# Editing a minibinder against a TY-Chap domain protein

The target is a TY-Chap N-terminal domain-containing protein from Arachnia propionica, possibly just one domain of it.

Target sequence: MTGWREFDPALTQVLVELPDEAVLVVSGRGRLVQFLRGGDRMAVEVSNDSPGDEPRLRDRQWRLADEWAGLWRRDFPRPAGQREAAVIVAETGHVLRNVWGWTGLDGFRYESWVEITRKVFGFFPRSEERRIRWPGLGLPERLHPDRMDE

The binder was a 94-residue minibinder.

Starting sequence: FDFDFDFDFDFDFDDIERALRIVRRLFDLVLRRYPNPESVRRRQLVSLYQATERDPALLRDFLAGLAEEFRRDPSPDTVVQVSRGFYRLLVFRQ

Modelled complex:
């Protein structure tokens, strides 16, 4: 699994550098992992379509989010540096390699952006996206030719 | 552009049947905006709208905020941006 050996340090570095209010999504083969940094936490969500995998996810402290079917979540402290980010990467990597059984990263792409939330007149927040590129991640960026905007 | 994306929020959001008709149109907007079923934004917004269908208080709060922002800037981008902001609020409240 040569791809994993290079991917894990690259992902660790991205999570250290991920700005506040930023999102990183790695997706492909009908699955996704999402890292959301906000406040003093990093929320991580992984998709699960297989009922047989639920016990393995629960054993590793993943919980089904009350509001979202099929997305399993863990909250981590906001990583202050490499050591804390590596924990998040290790727990996420357990899902990819051991729960999903992936042997490589073929077919996966990434997206990343900052959510810019503007509170106009103190009312309901309105979010805009500013794209972030991570060439060091070693995955192609996800492009959607059929998207209407951006 | 056609007014097909014009939403009418001039009603009492405690009228759940009418509020749910708005949500159904929001689903349609998202599916047209993000036609790729693997789009994470599509998944998140679909999940938000499903959550509002199951929770009338959440539905009312969401529609009140959306209606206010849509009145100020009536466009599909407003719908998407407000929905994204509300989704993020819910994720970090849990």
């Amino acid at each position: 699994m040569t791809g994993w050996r290079e991917f894990d340090p690259a992902l660790t570095q991205v999570l250290v550098e991920l700005p506040d209010e930023a999102v990183l999504v790695v997706s492909g083969r009908g699955r996704l992992v999402q890292f959301l940094r906000g406040g003093d936490r990093m929320a991580v969500e992984v998709s699960n379509d297989s009922p047989g995998d639920e016990p393995r996810l629960r054993d590793r402290q993943w919980r089904l989010a009350d509001e979202w079917a099929g997305l399993w979540r863990r909250d981590f402290p906001r990583p202050a540096g490499q050591r804390e980010a590596a924990v998040i990467v290790a727990e996420t990597g357990h899902v990819l390699r051991n729960v999903w059984g992936w042997t490589g990263l073929d077919g996966f792409r990434y997206e990343s952006w900052v959510e810019i939330t503007r509170k106009v007149f103190g009312f309901f927040p309105r979010s805009e996206e500013r794209r972030i590129r991570w060439p060091g991640l070693g995955l192609p960026e996800r492009l959607h030719p059929d998207r209407m905007d951006e | 552009f056609d007014f097909d994306f014009d939403f009418d929020f001039d009603f009492d959001f405690d009228d759940i049947e009418r509020a749910l008709r708005i949500v159904r149109r929001l689903f349609d907007l998202v599916l047209r905006r993000y036609p790729n079923p693997e789009s994470v934004r599509r998944r998140q917004l679909v999940s938000l709208y499903q959550a509002t269908e199951r929770d009338p208080a959440l539905l009312r709060d969401f529609l009140a905020g959306l209606a206010e922002e849509f009145r100020r800037d009536p466009s599909p981008d407003t719908v998407v941006q407000v929905s994204r902001g509300f989704y993020r609020l819910l994720v970090f409240r849990q």

The site lay across the target's strands and neighboring loops, where hydrophobic residues such as L32, L36 and W68 mixed with charged ones such as E21, E115 and R126. Every structure and outcome here was computed, and none was measured in an assay. Each mutant was compared with the parent sequence, meaning the best design up to that point. Edited positions always belong to the binder.

## 1. F13R/R88S

Loop residue F13 had no stable contact, while R88 in helix 4 formed a salt bridge with target E21, lay against E115 and hydrogen-bonded to the R37 backbone. The calculation disfavored this mutant and gave no reliable pose. Serine probably could not span those contacts, though F13R may also have contributed.

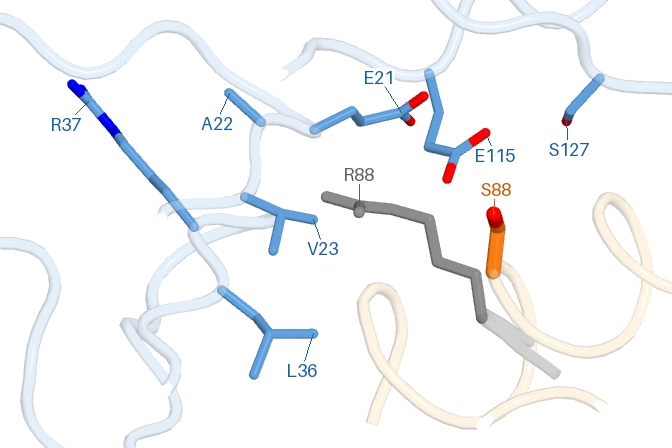
R88S near target E21, R37 and E115, with the old side chain gray, the new one orange and target residues blue. Only one of the repeated predictions is pictured each time, with dashes for its possible hydrogen bonds; the description keeps to bonds found in a majority of the models.

## 2. F86M

F86, in helix 4, rested against target F124. Predicted affinity was essentially unchanged, and the parent sequence stayed. Methionine kept the contact, suggesting that either hydrophobic side chain could serve there.

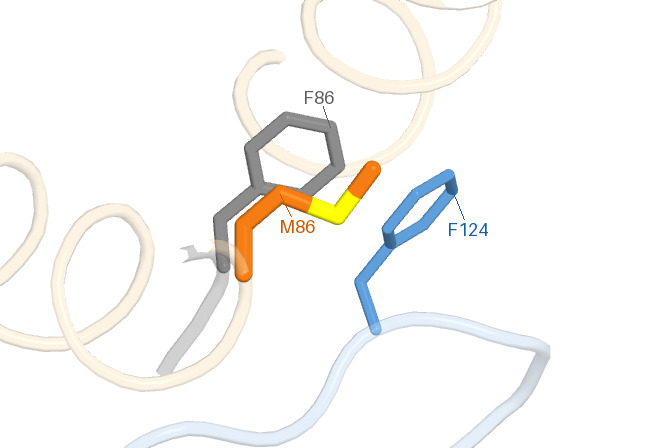
F86M beside target F124.

## 3. P35A

Loop residue P35 only grazed target D146. The mutant performed on a par with the parent sequence in silico and was not kept. Binder A35 and N36 both gained backbone hydrogen bonds to D146, which brought no evident benefit.

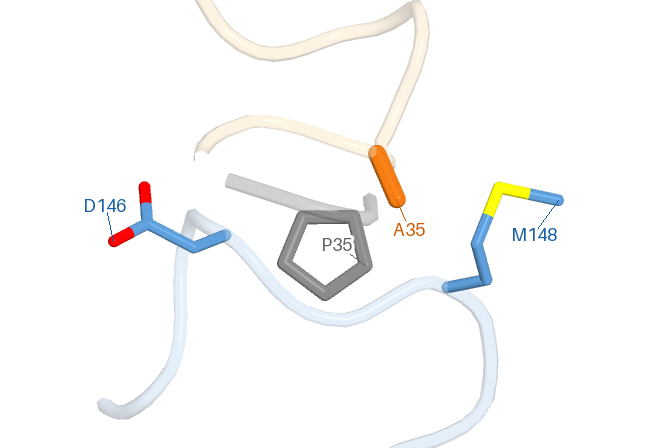
P35A near target D146 and M148.

## 4. R84E/Y87N

In helix 4, R84 formed salt bridges with target E115 and E129, and Y87 lightly brushed Q34 and E45. Predicted affinity decreased sharply, and no trustworthy pose emerged. A glutamate facing glutamates would be expected to repel them, but the loss of the tyrosine could have mattered too.

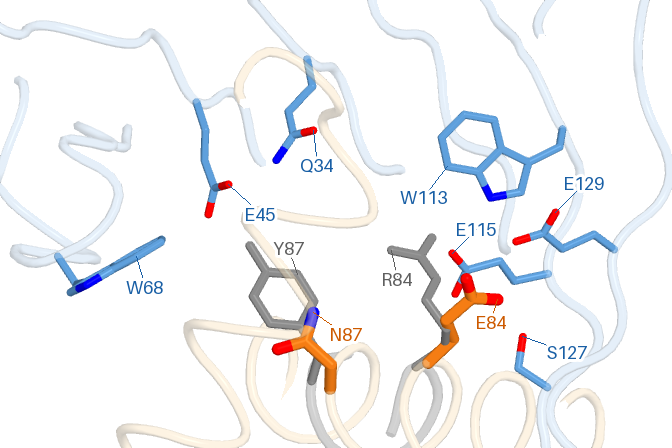
R84E/Y87N among target Q34, E45, E115 and E129.

## 5. E69Q/R88Q

E69, in helix 3, skimmed target V120, F123, F124 and R126, while R88 reached E21, E115 and R37. The calculation had no clear preference, so the parent sequence remained. Q88 kept only the E115 contact, but Q69 settled against target V120 and R126 and hydrogen-bonded to R126 and the F124 backbone. Gains may have offset losses, or the R88 salt bridge may have been dispensable.

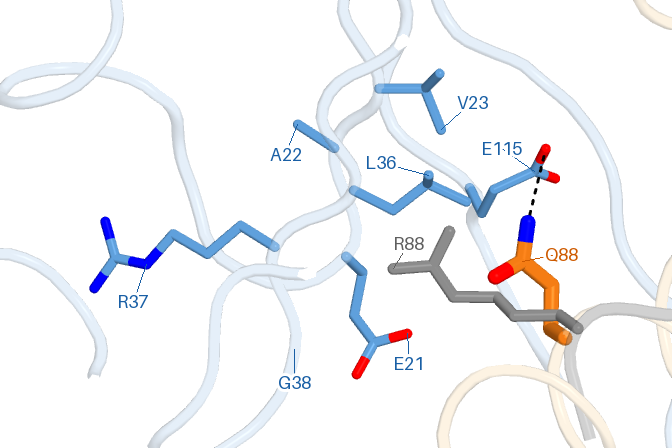
R88Q near target E21, R37 and E115.

## 6. R41F/R43K

In helix 2, R41 formed salt bridges with target E111 and E129 and lay on W113, while R43 leaned on L32. This mutant underperformed in silico and could not be placed with confidence. Phenylalanine cannot pair with acidic groups, a plausible cause, although R43K was not tested separately.

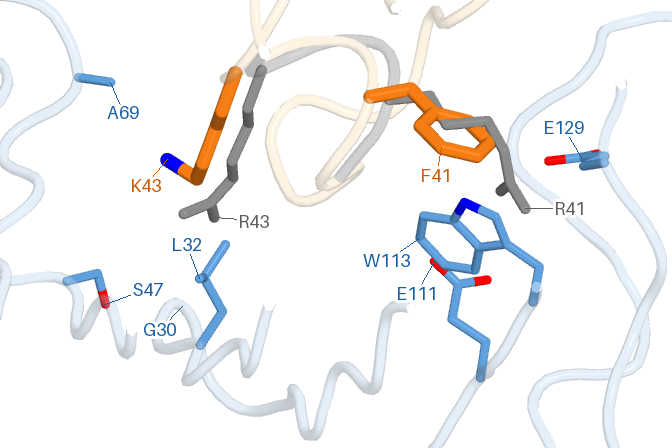
R41F/R43K with target L32, E111, W113 and E129.

## 7. L48Y/D73R

L48, in helix 2, had no consistent target contact, and loop residue D73 formed a salt bridge with target R126. Predicted affinity decreased, with no dependable pose. Setting arginine against arginine probably hurt, but the bulkier Y48 may also have disturbed the binder.

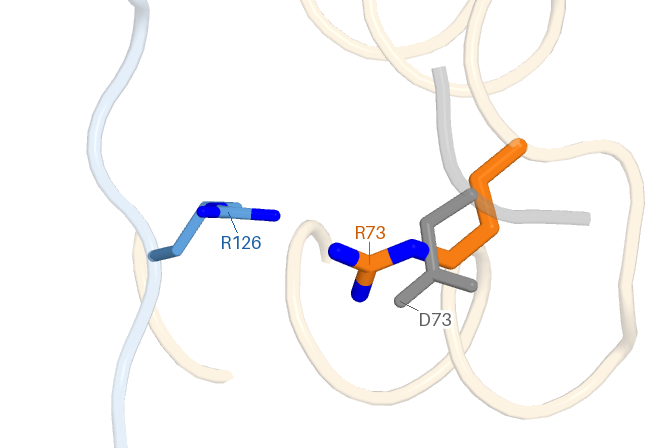
D73R beside target R126.

## 8. G85F

G85, in helix 4, made only glancing contact with target P125 and S127. The mutant outperformed in silico and became the parent sequence. F85 nestled against target T117, F124 and P125, and binder E69 gained packing against R126. The ring likely covered a largely nonpolar patch that glycine had left open.

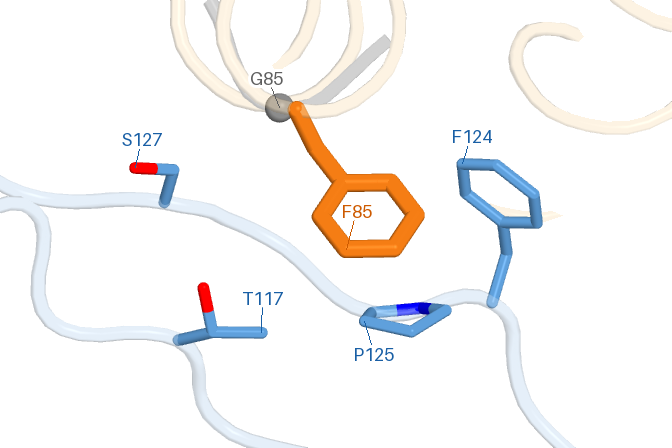
G85F among target T117, F124, P125 and S127.

## 9. Q50E/R84M

Q50, in helix 2, lay against target W68, and R84 paired with E115 and E129. The calculation strongly disfavored the mutant, leaving its pose uncertain. As in mutant 4, removing R84 coincided with a large setback, hinting that its charge mattered. However, E50 also brought negative charge near target D66 and E67.

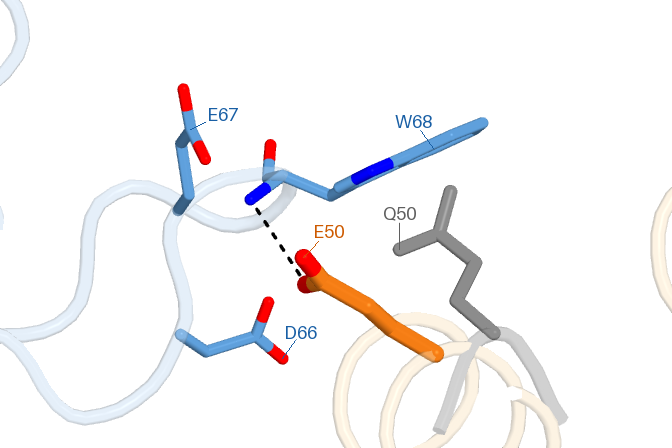
Q50E near target D66, E67 and W68.

## 10. Y87F

In the current parent sequence, Y87 hydrogen-bonded to target Q34 and E45. Predicted affinity fell steeply, and no reliable pose remained. Only a hydroxyl had been removed, so its hydrogen bonds were probably important. Asparagine in mutant 4, though polar, would presumably have been too short to make them.

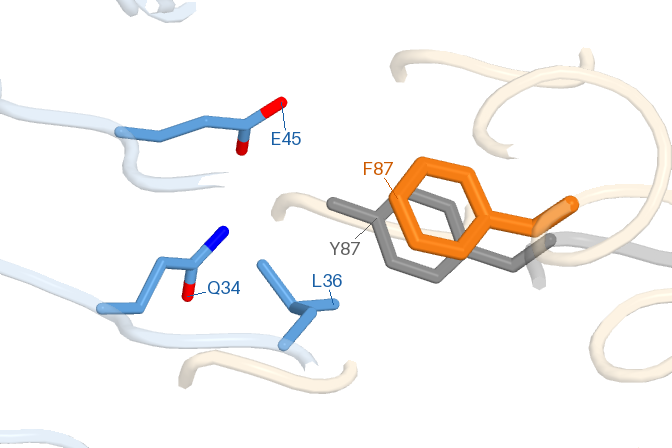
Y87F beside target Q34, L36 and E45.

## 11. S39D

Loop residue S39 hydrogen-bonded to target D146. Predicted affinity increased markedly, and the edit was carried forward alongside G85F.

D39 itself only brushed target L32 and H144, so its own contacts did not explain the gain. Elsewhere, binder E38 packed against target R142, R43 bonded to the G30 backbone and Q50 met D66, while binder Y34 and N36 let go of target D146 and R147. The aspartate may have helped the loop and helix 2 settle differently.

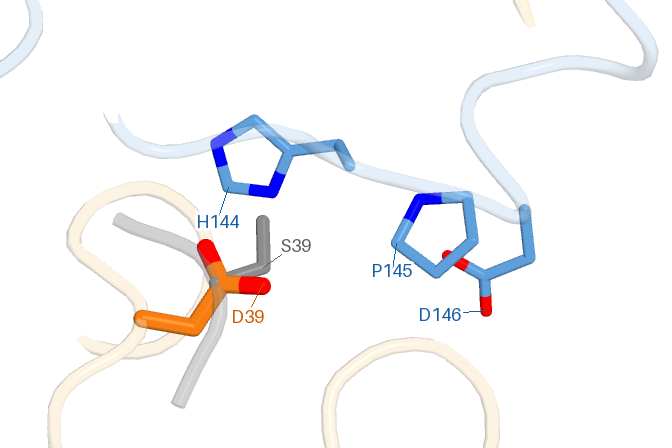
S39D near target H144, P145 and D146.

## 12. Q50H/V80E

Q50 now lay against target D66 and W68 and hydrogen-bonded to E67 and the W68 backbone. V80, in helix 4, had no lasting contact. The mutant underperformed the parent sequence in silico. H50 retained only packing on W68, and E80 formed a salt bridge with target R147, while binder E38 lost contacts with target G28, R29 and R142. Those losses may have outweighed the new bridge, but neither edit could be singled out.

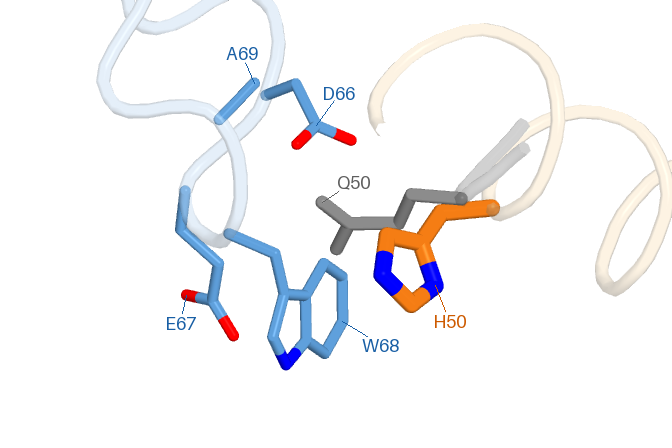
Q50H beside target D66, E67, W68 and A69.

## 13. Q81A

Q81, in helix 4, hydrogen-bonded to target R126, lay against R126 and S127, and shared a backbone hydrogen bond with S127. This mutant was heavily disfavored by the calculation. Alanine kept the backbone bond and R126 packing but lost the hydrogen bond to R126. Binder E38, V40 and R43 also shed contacts, suggesting that the glutamine helped steady the wider interface.

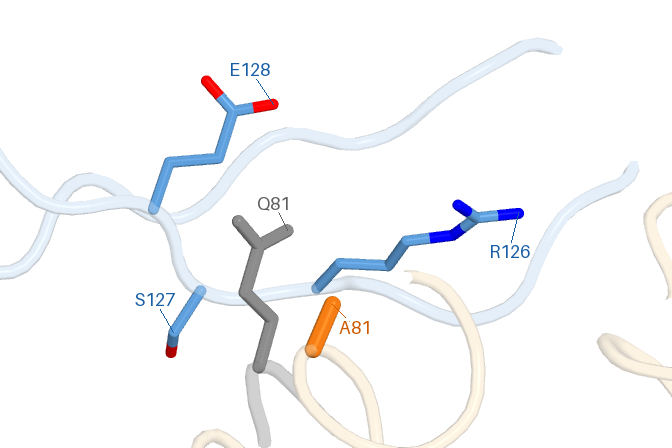
Q81A next to target R126, S127 and E128.

## 14. Q44R/Q50H

In helix 2, Q44 hydrogen-bonded to target Q34, and Q50 engaged D66, E67 and W68. The calculation favored this mutant, and both edits entered the parent sequence.

R44 kept the Q34 bond and added a salt bridge to target E115. H50 hydrogen-bonded to target D66 and W68 and packed against both and E67. Binder R88 also gained a bridge to E115, while binder E69 and T78 lost interactions with target R126. Positive charge near E115 plausibly helped, but neither edit was tested alone, and Q50H had fared differently beside V80E.

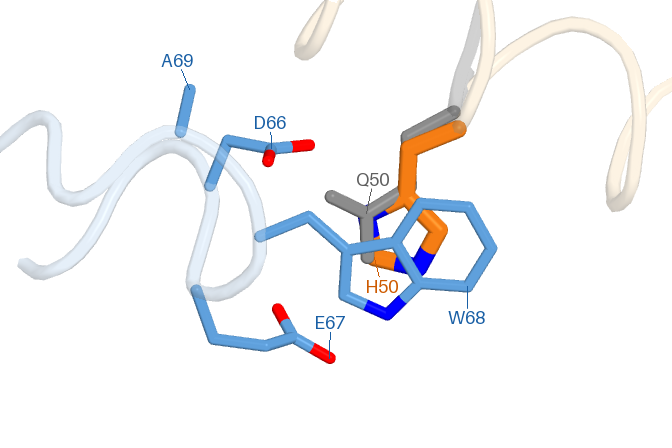
Q50H with target D66, E67, W68 and A69.

## 15. E68Y/F92Y

E68, in helix 3, had no steady partner. F92, in helix 4, sat against target L36, R37, G38, R41 and A43, with a backbone hydrogen bond to R41. The mutant underperformed by a wide margin in silico and was dropped. Its pose shifted: Y92 left that pocket for target R73, and Y68 met target F123. The pocket may not have tolerated a hydroxyl, or Y68 may have drawn the binder out of position.

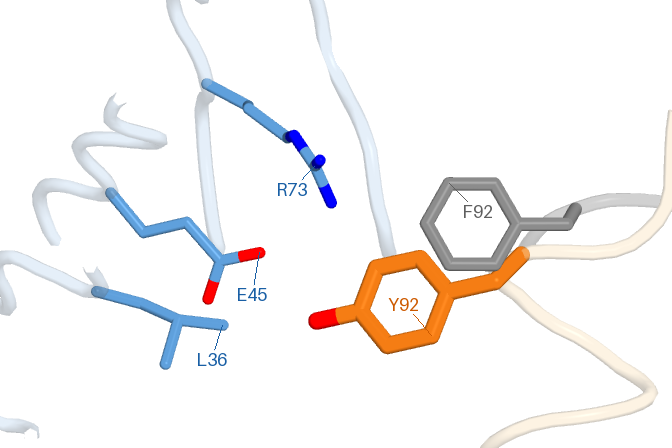
F92Y near target L36, E45 and R73, with the old binder laid onto the new pose.

## The final design

Mutant 14 was the best overall, carrying S39D/Q44R/Q50H/G85F. Its modelled interface was confident, and its predicted affinity was far above that of the starting sequence.

Final sequence: FDFDFDFDFDFDFDDIERALRIVRRLFDLVLRRYPNPEDVRRRRLVSLYHATERDPALLRDFLAGLAEEFRRDPSPDTVVQVSRFFYRLLVFRQ

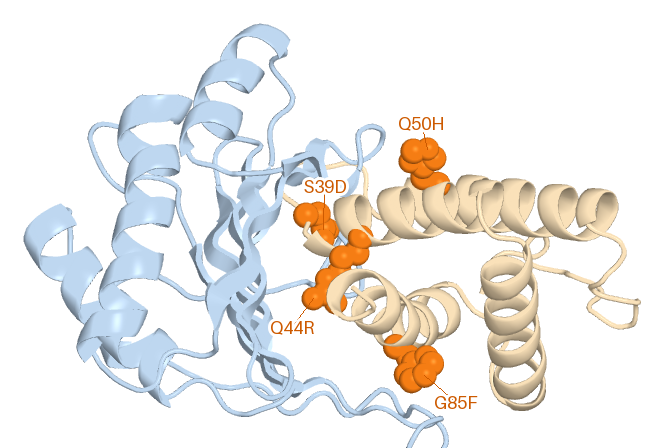
The final complex, with the target pale blue, the binder pale orange and side chains that differ from the start as orange spheres.

## What this target wants from a binder

Binder helices 2 and 4 carried most of the modelled interface. In helix 4, the predictions favor phenylalanine at 85 against target T117 and tyrosine at 87, with its hydroxyl reaching target Q34 and E45. They also favor glutamine over alanine at 81, although Q81 was not among the final contacts. F92 appears well suited to the pocket by target L36, while position 86 accepts methionine or phenylalanine.

Around helix 2, the predictions favor aspartate at 39 and, as a pair, arginine at 44 facing target E115 with histidine at 50 against the W68 loop. Binder E38 and R43 supplied further salt bridges, to target R142 and D49.

The clearest things to avoid are removing the hydroxyl at 87 and trimming 81 to alanine. With less certainty, because the edits came in pairs, the predictions argue against replacing binder R41 or R84, shrinking R88 to serine, reversing the charge of D73 or putting tyrosine at 92.